Mutations in a minibinder against a probable chorismate pyruvate-lyase

The starting design is a 69-residue minibinder that lies against its target, a probable chorismate pyruvate-lyase from Alteromonadales, mainly through its N-terminal loop and first helix. All structures and binding outcomes here are computed predictions, and none comes from an experiment.

Target sequence: MAQTAHLNPKLHEWLFDKSSLTARLSEDTTRFQVQVLREGIAKLAPHEQSFFATDTNMHSREVILICDGVPQVYARTLIPEETLAYADHQLAKLGATSLGAVLFQSPEMTRSDIEATYFNPDSALHTLSQQLGQPTQKRLWARRSIFKLATHPLMVAEYFLPAATAYK

Starting design: MPFFWLSRKQAKVFDLLERVAEEVLRKRGLDESEIDEYFDLFFDVLYRRGLSGGQDEEELRRFVEDFLQ

Predicted starting complex, target first:
Amino acid sequence: MAQTAHLNPKLHEWLFDKSSLTARLSEDTTRFQVQVLREGIAKLAPHEQSFFATDTNMHSREVILICDGVPQVYARTLIPEETLAYADHQLAKLGATSLGAVLFQSPEMTRSDIEATYFNPDSALHTLSQQLGQPTQKRLWARRSIFKLATHPLMVAEYFLPAATAYK
Amino acid sequence: MPFFWLSRKQAKVFDLLERVAEEVLRKRGLDESEIDEYFDLFFDVLYRRGLSGGQDEEELRRFVEDFLQ
């Protein structure tokens, strides 16, 4: 039988925290690692099409955020080609080393309200979690938001894996 | 599978509804599996009605009780 993972106050706080999730996770971590799962051209999912022009090429990057050897977050970033070009220009201009640094250090950055969702067992997220050694029958939660560098949008979605601190 | 993206306020209603549904349905003798199924249905109905995120516990309790009649 599936057990529900209740949306308790702690989980709620993690889901809707507007600060950098990467920075927050790394703050309490001795060894913070990012593992790239996939990167390249991607197609928009139906629910993503309302945020972006339908015929633009999308770049995606999918990573696992690992804290002291424990995978905590699967993150998917969707970047239109035009946004990527602008972000690359900003990286060079600002001397930044990553997109995250550009987003959270740029005075031009804005972020939409965070939205959350959940996944019942047998989801693709549960399959990934099992592959990472974290099988579960509880609901798993994710969040997304639209960032804009000036007028250039991108979407970041962060999926809390079963071992995430947000669930403890 | 319905795909829901919840604002901060809607997520609070999700949590309240889950607690209310568990309380009401457990008193009616339903087990965890049955409660999960009803909760998914309750939330789907509320979401499709235009979930504002302003619903309080009393409104949600009335909704659950009316649904079960």

Binder loop residues F3 to L6 run along a target strand, with backbone hydrogen bonds to A116 and T117. The first helix covers target L7, H12, F16, Y118 and W141, and binder E18 forms a salt bridge with target R139.

The first variant is K12->Q/E18->D/D40->E. Originally, K12 rests on target H12, E18 bonds to target H6 and R139, and D40, in the second helix, grazes target Y118, N120 and R139. The combination is predicted to be neutral and is not kept. Q12 largely leaves H12 and D18 loses the salt bridge, but E40 pairs with R139 and hydrogen-bonds to Y118 and N120, which may compensate.

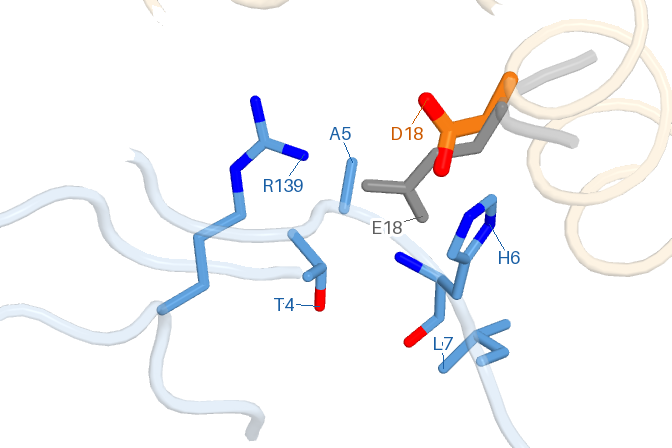
E18->D near target H6, L7 and R139, with the old side chain in gray, the new one in orange and target residues in blue. Throughout, dashed lines are the polar contacts of just the one model drawn; the text counts only contacts that most of the models share.

In S7->Y/R8->I/S33->M, loop residue S7 initially brushes target F16 and I114, R8 lies against target H12 and F16, and S33 has no stable contact. A large predicted loss follows. No reliable bound arrangement emerges, so contacts cannot show which mutation is responsible.

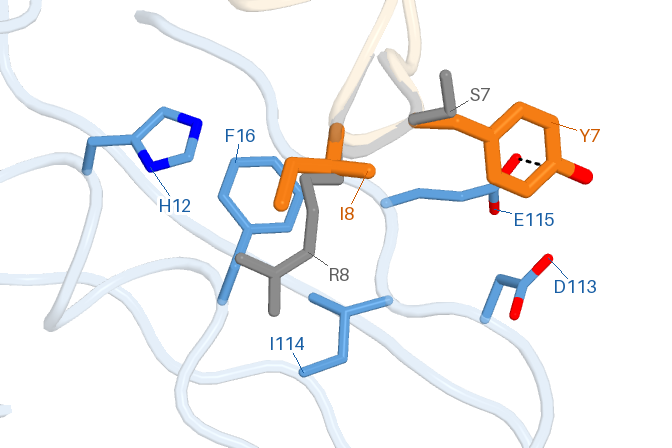
S7->Y/R8->I near target H12, F16 and I114.

E22->D shortens a first-helix side chain that hydrogen-bonds to target H6. Predicted affinity is essentially unchanged. D22 makes no lasting contact, suggesting that this bond contributes little.

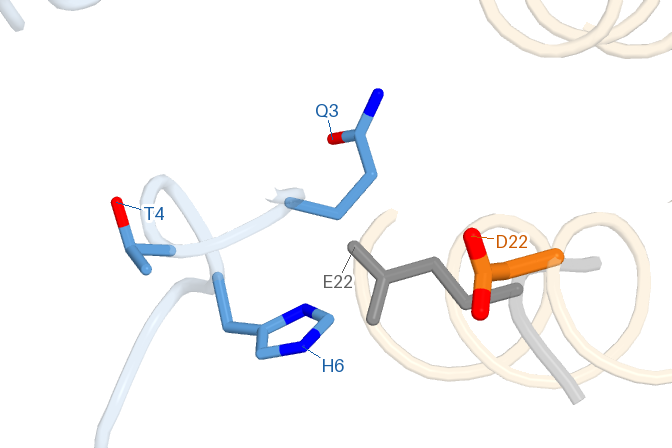
E22->D near target T4 and H6.

L6->A trims the loop residue whose backbone pairs with target A116. Predicted affinity falls. The pairing survives and binder W5 and D40 add contacts, but binder F3 leaves target F119. Leucine may help position the loop, although the contacts do not settle this.

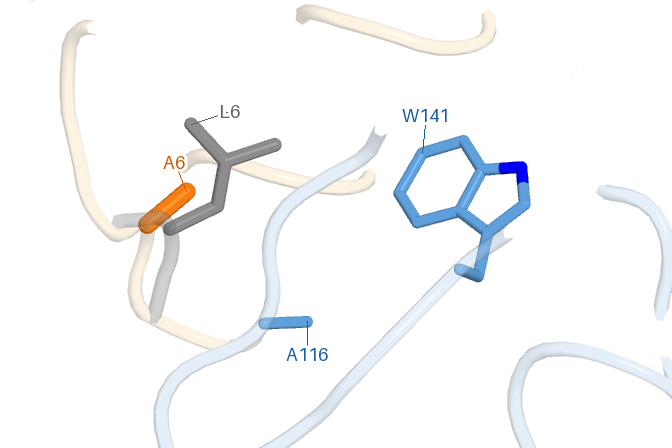
L6->A near target A116 and W141.

E22->A removes the carboxylate that bonds to target H6. The mutation is predicted to be neutral. Alanine, like aspartate, loses the contact, again implying that it is dispensable.

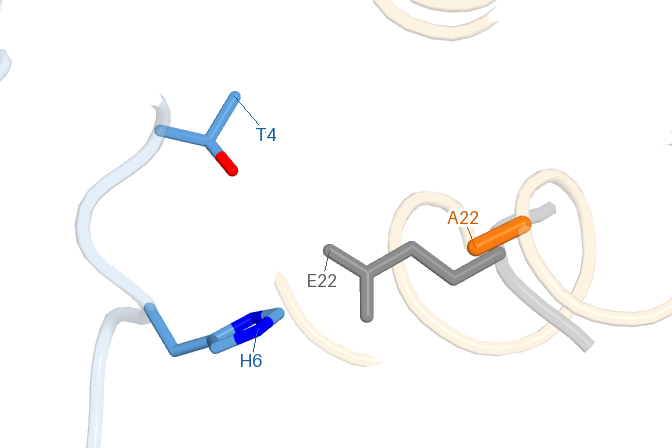
E22->A near target T4 and H6.

M1->R/S7->D/E18->D alters the free N-terminal residue, the serine skimming target F16 and I114, and the glutamate bound to target H6 and R139. There is no clear predicted gain or loss. R1 stays free, D7 remains peripheral, and D18 here holds both H6 and R139, while binder D40 gains a hydrogen bond to target N120. Either acid appears workable at position 18.

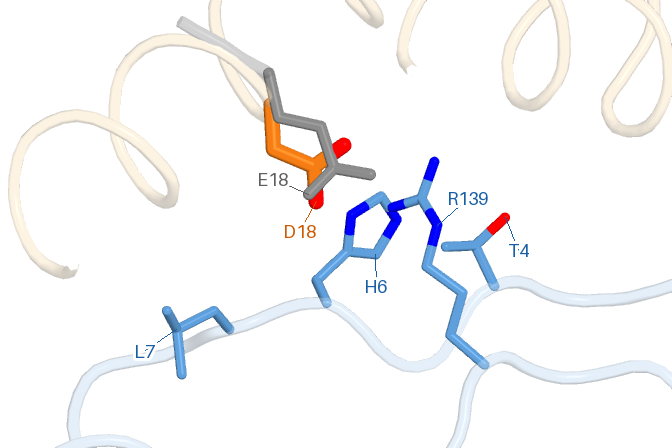
E18->D near target H6, L7 and R139.

F14->Y adds a hydroxyl to the first-helix ring that sits against target Y118, R139 and W141. Predicted affinity holds level, and the starting design remains the best design so far. Y14 packs against target L7, Y118 and W141 and hydrogen-bonds to R139, while binder E18 loses its salt bridge and binder F3 leaves target H47. These changes may cancel.

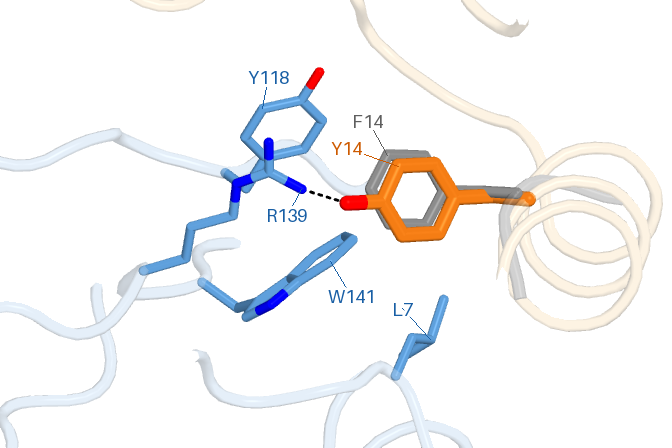
F14->Y among target L7, Y118, R139 and W141.

W5->F/R8->A/D15->A reduces three side chains. W5 spans target H47, E115 to T117, R143 and R144, R8 lies on target H12 and F16, and D15 touches target L7. This variant is predicted to be beneficial and becomes the best design so far. F5 retains E115, T117 and R144, A8 stays on F16 with a backbone hydrogen bond to H12, and A15 stays on L7. Binder E18 gains a hydrogen bond to the L7 backbone. Smaller side chains may let the helix settle closer, and alanine plausibly suits a leucine neighbor better than aspartate does, but no single mutation can be credited.

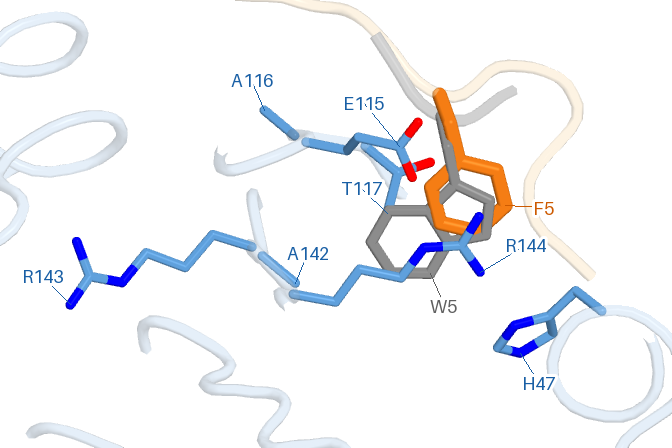
W5->F near target H47, E115, T117 and R144.

On this new background, A8->D/F14->I/E22->N replaces the alanine at target H12 and F16, the ring against target L7, Y118 and W141, and the glutamate at target H6. It is predicted to be strongly deleterious. D8 still engages H12 and F16 and N22 scarcely reaches H6, while I14 loses all stable target contact. Removing the ring is the likeliest cause, though it is not tested alone.

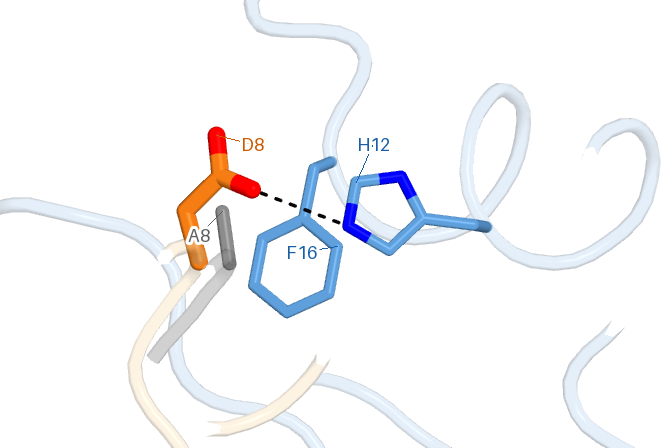
A8->D near target H12 and F16.

In K12->F/E18->Q/R26->Q, K12 starts on target H12, E18 engages target H6, the L7 backbone and R139, and R26 has no regular target partner. The result is a predicted loss. F12 hardly meets H12, Q26 stays free, and Q18 holds only H6. Earlier variants tolerate losing the salt bridge while keeping an acid here, so the missing negative charge may matter more, although the other mutations could contribute.

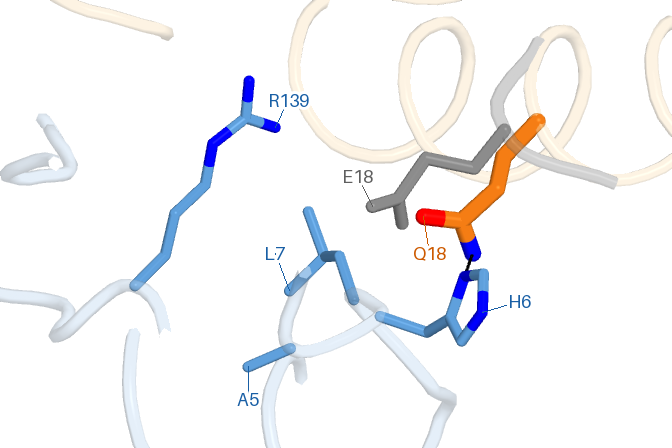
E18->Q near target H6, L7 and R139.

F5->N puts a small polar group in place of the ring on target E115, T117 and R144. Predicted affinity drops. N5 makes only a backbone pairing with target A116, and the loop appears to slip: binder F3 takes over the hydrogen bond to T117, and binder F4 leaves target Y118. The ring probably helps hold the loop in register.

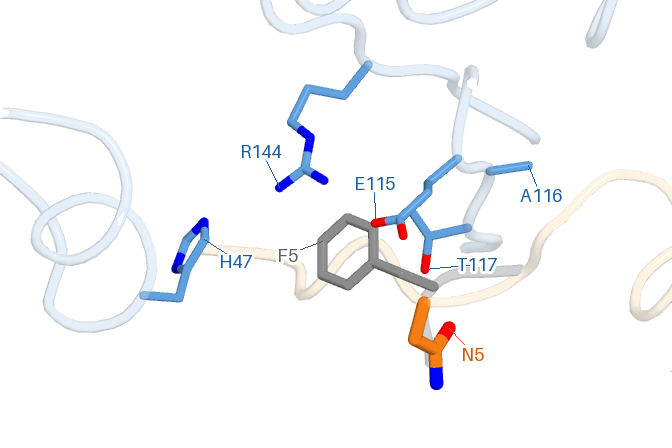
F5->N near target E115, A116, T117 and R144.

L30->F changes a residue between the first two helices that has no stable target contact. The predicted effect is neutral. F30 also stays clear of the target, and the accompanying loss of the bond between binder E22 and target H6 again seems harmless.

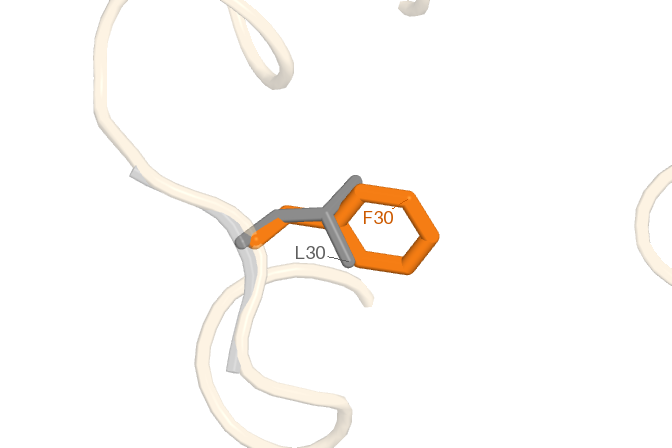
L30->F, with no target residue close enough to be drawn.

A8->N enlarges the residue that touches target F16 and bonds through its backbone to target H12. Predicted affinity stays about the same, so alanine is retained. N8 preserves both contacts, and binder F39 comes against target R139. The site seems to accept a small polar side chain.

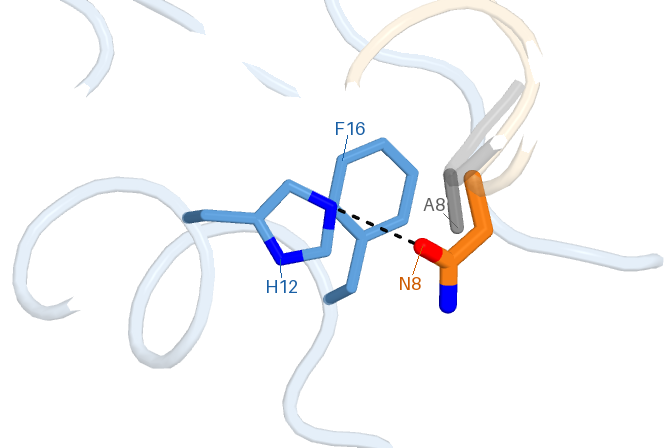
A8->N near target H12 and F16.

F4->H swaps the loop ring that rests on target Y118, at a position whose backbone bonds to target T117. Predicted affinity rises, and this variant becomes the best design so far. H4 keeps both interactions, while binder L6 now packs against Y118 and binder F14 and F39 against target R139. The smaller, more polar ring may let its neighbors fit more closely.

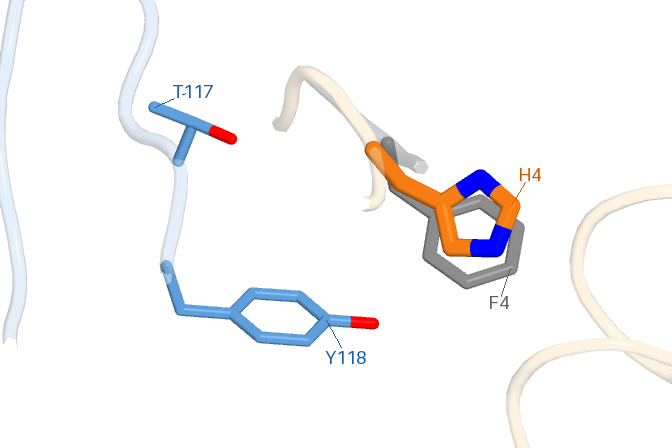
F4->H near target T117 and Y118.

M1->V/F5->Y/A11->I is built on that design, in which M1 touches target H47, F5 covers target H47, E115, T117 and R144, and A11 meets target F16. Predicted affinity falls sharply. V1 and Y5 both lose H47, while I11 reaches target L7, H12, F16, A116 and W141. Binder H4, L6 and F14 lose packing on target Y118, W141 and L7, respectively. Isoleucine may wedge the surfaces apart, though its effect cannot be separated from the others.

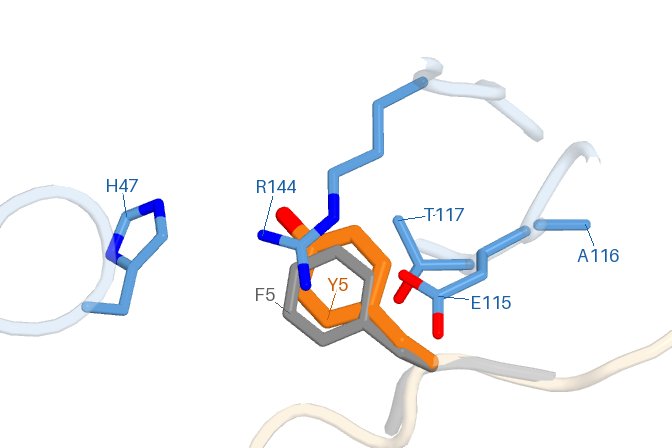
F5->Y near target H47, E115, T117 and R144.

E18->R reverses the charge of the residue that engages target H6, the L7 backbone and R139. The predicted loss is large. R18 only grazes target Q3 and H6, binder H4 and L6 leave target Y118, and binder F14 leaves R139. Repulsion from R139 is a likely cause, consistent with the tolerance of aspartate and the decline of the glutamine variant.

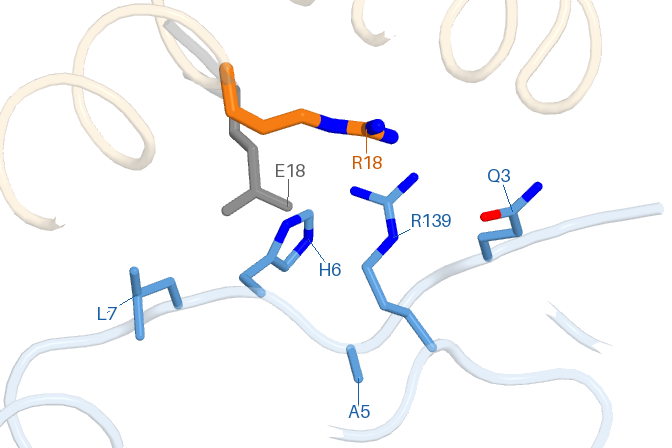
E18->R near target Q3, H6, L7 and R139.

The best design overall carries F4->H/W5->F/R8->A/D15->A. Its predicted binding is much better than that of the starting design, and its interface is modelled with confidence.

Final design: MPFHFLSAKQAKVFALLERVAEEVLRKRGLDESEIDEYFDLFFDVLYRRGLSGGQDEEELRRFVEDFLQ

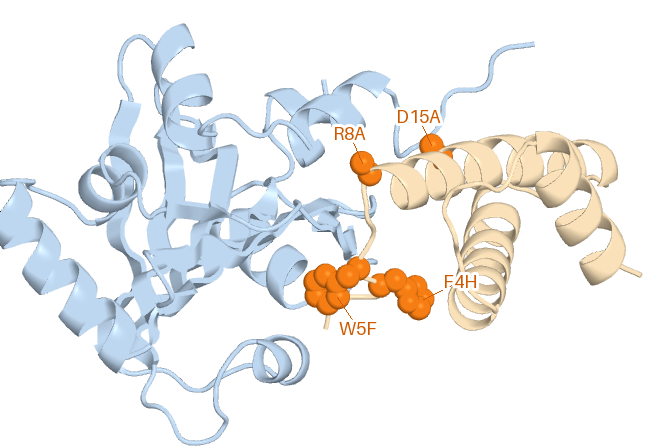
The final complex, with the target in pale blue, the binder in pale orange and the side chains that differ from the start as orange spheres.

For this target, the predictions favor a binder loop paired through its backbone with target A116 and T117. That loop does best with histidine at position 4 against target Y118, phenylalanine at 5 across target E115, T117 and R144, and leucine at 6 against target Y118 and W141. In the first helix, they favor an aromatic ring at 14 among target L7, Y118, R139 and W141, and an acid at 18 near target H6 and R139. Small residues at 8, 11 and 15 appear to suit target H12, F16 and L7, although that evidence comes mostly from combined mutations. Binder F39, D40 and F43 add second-helix contacts around target Y118, N120 and R139, while positions 22 and 30 tolerate the changes tried alone.

The predictions argue most directly against arginine at binder position 18, asparagine at 5 and alanine at 6. Less certainly, they disfavor glutamine at 18, isoleucine at 11 or 14, and bulky hydrophobic residues placed together at 7 and 8.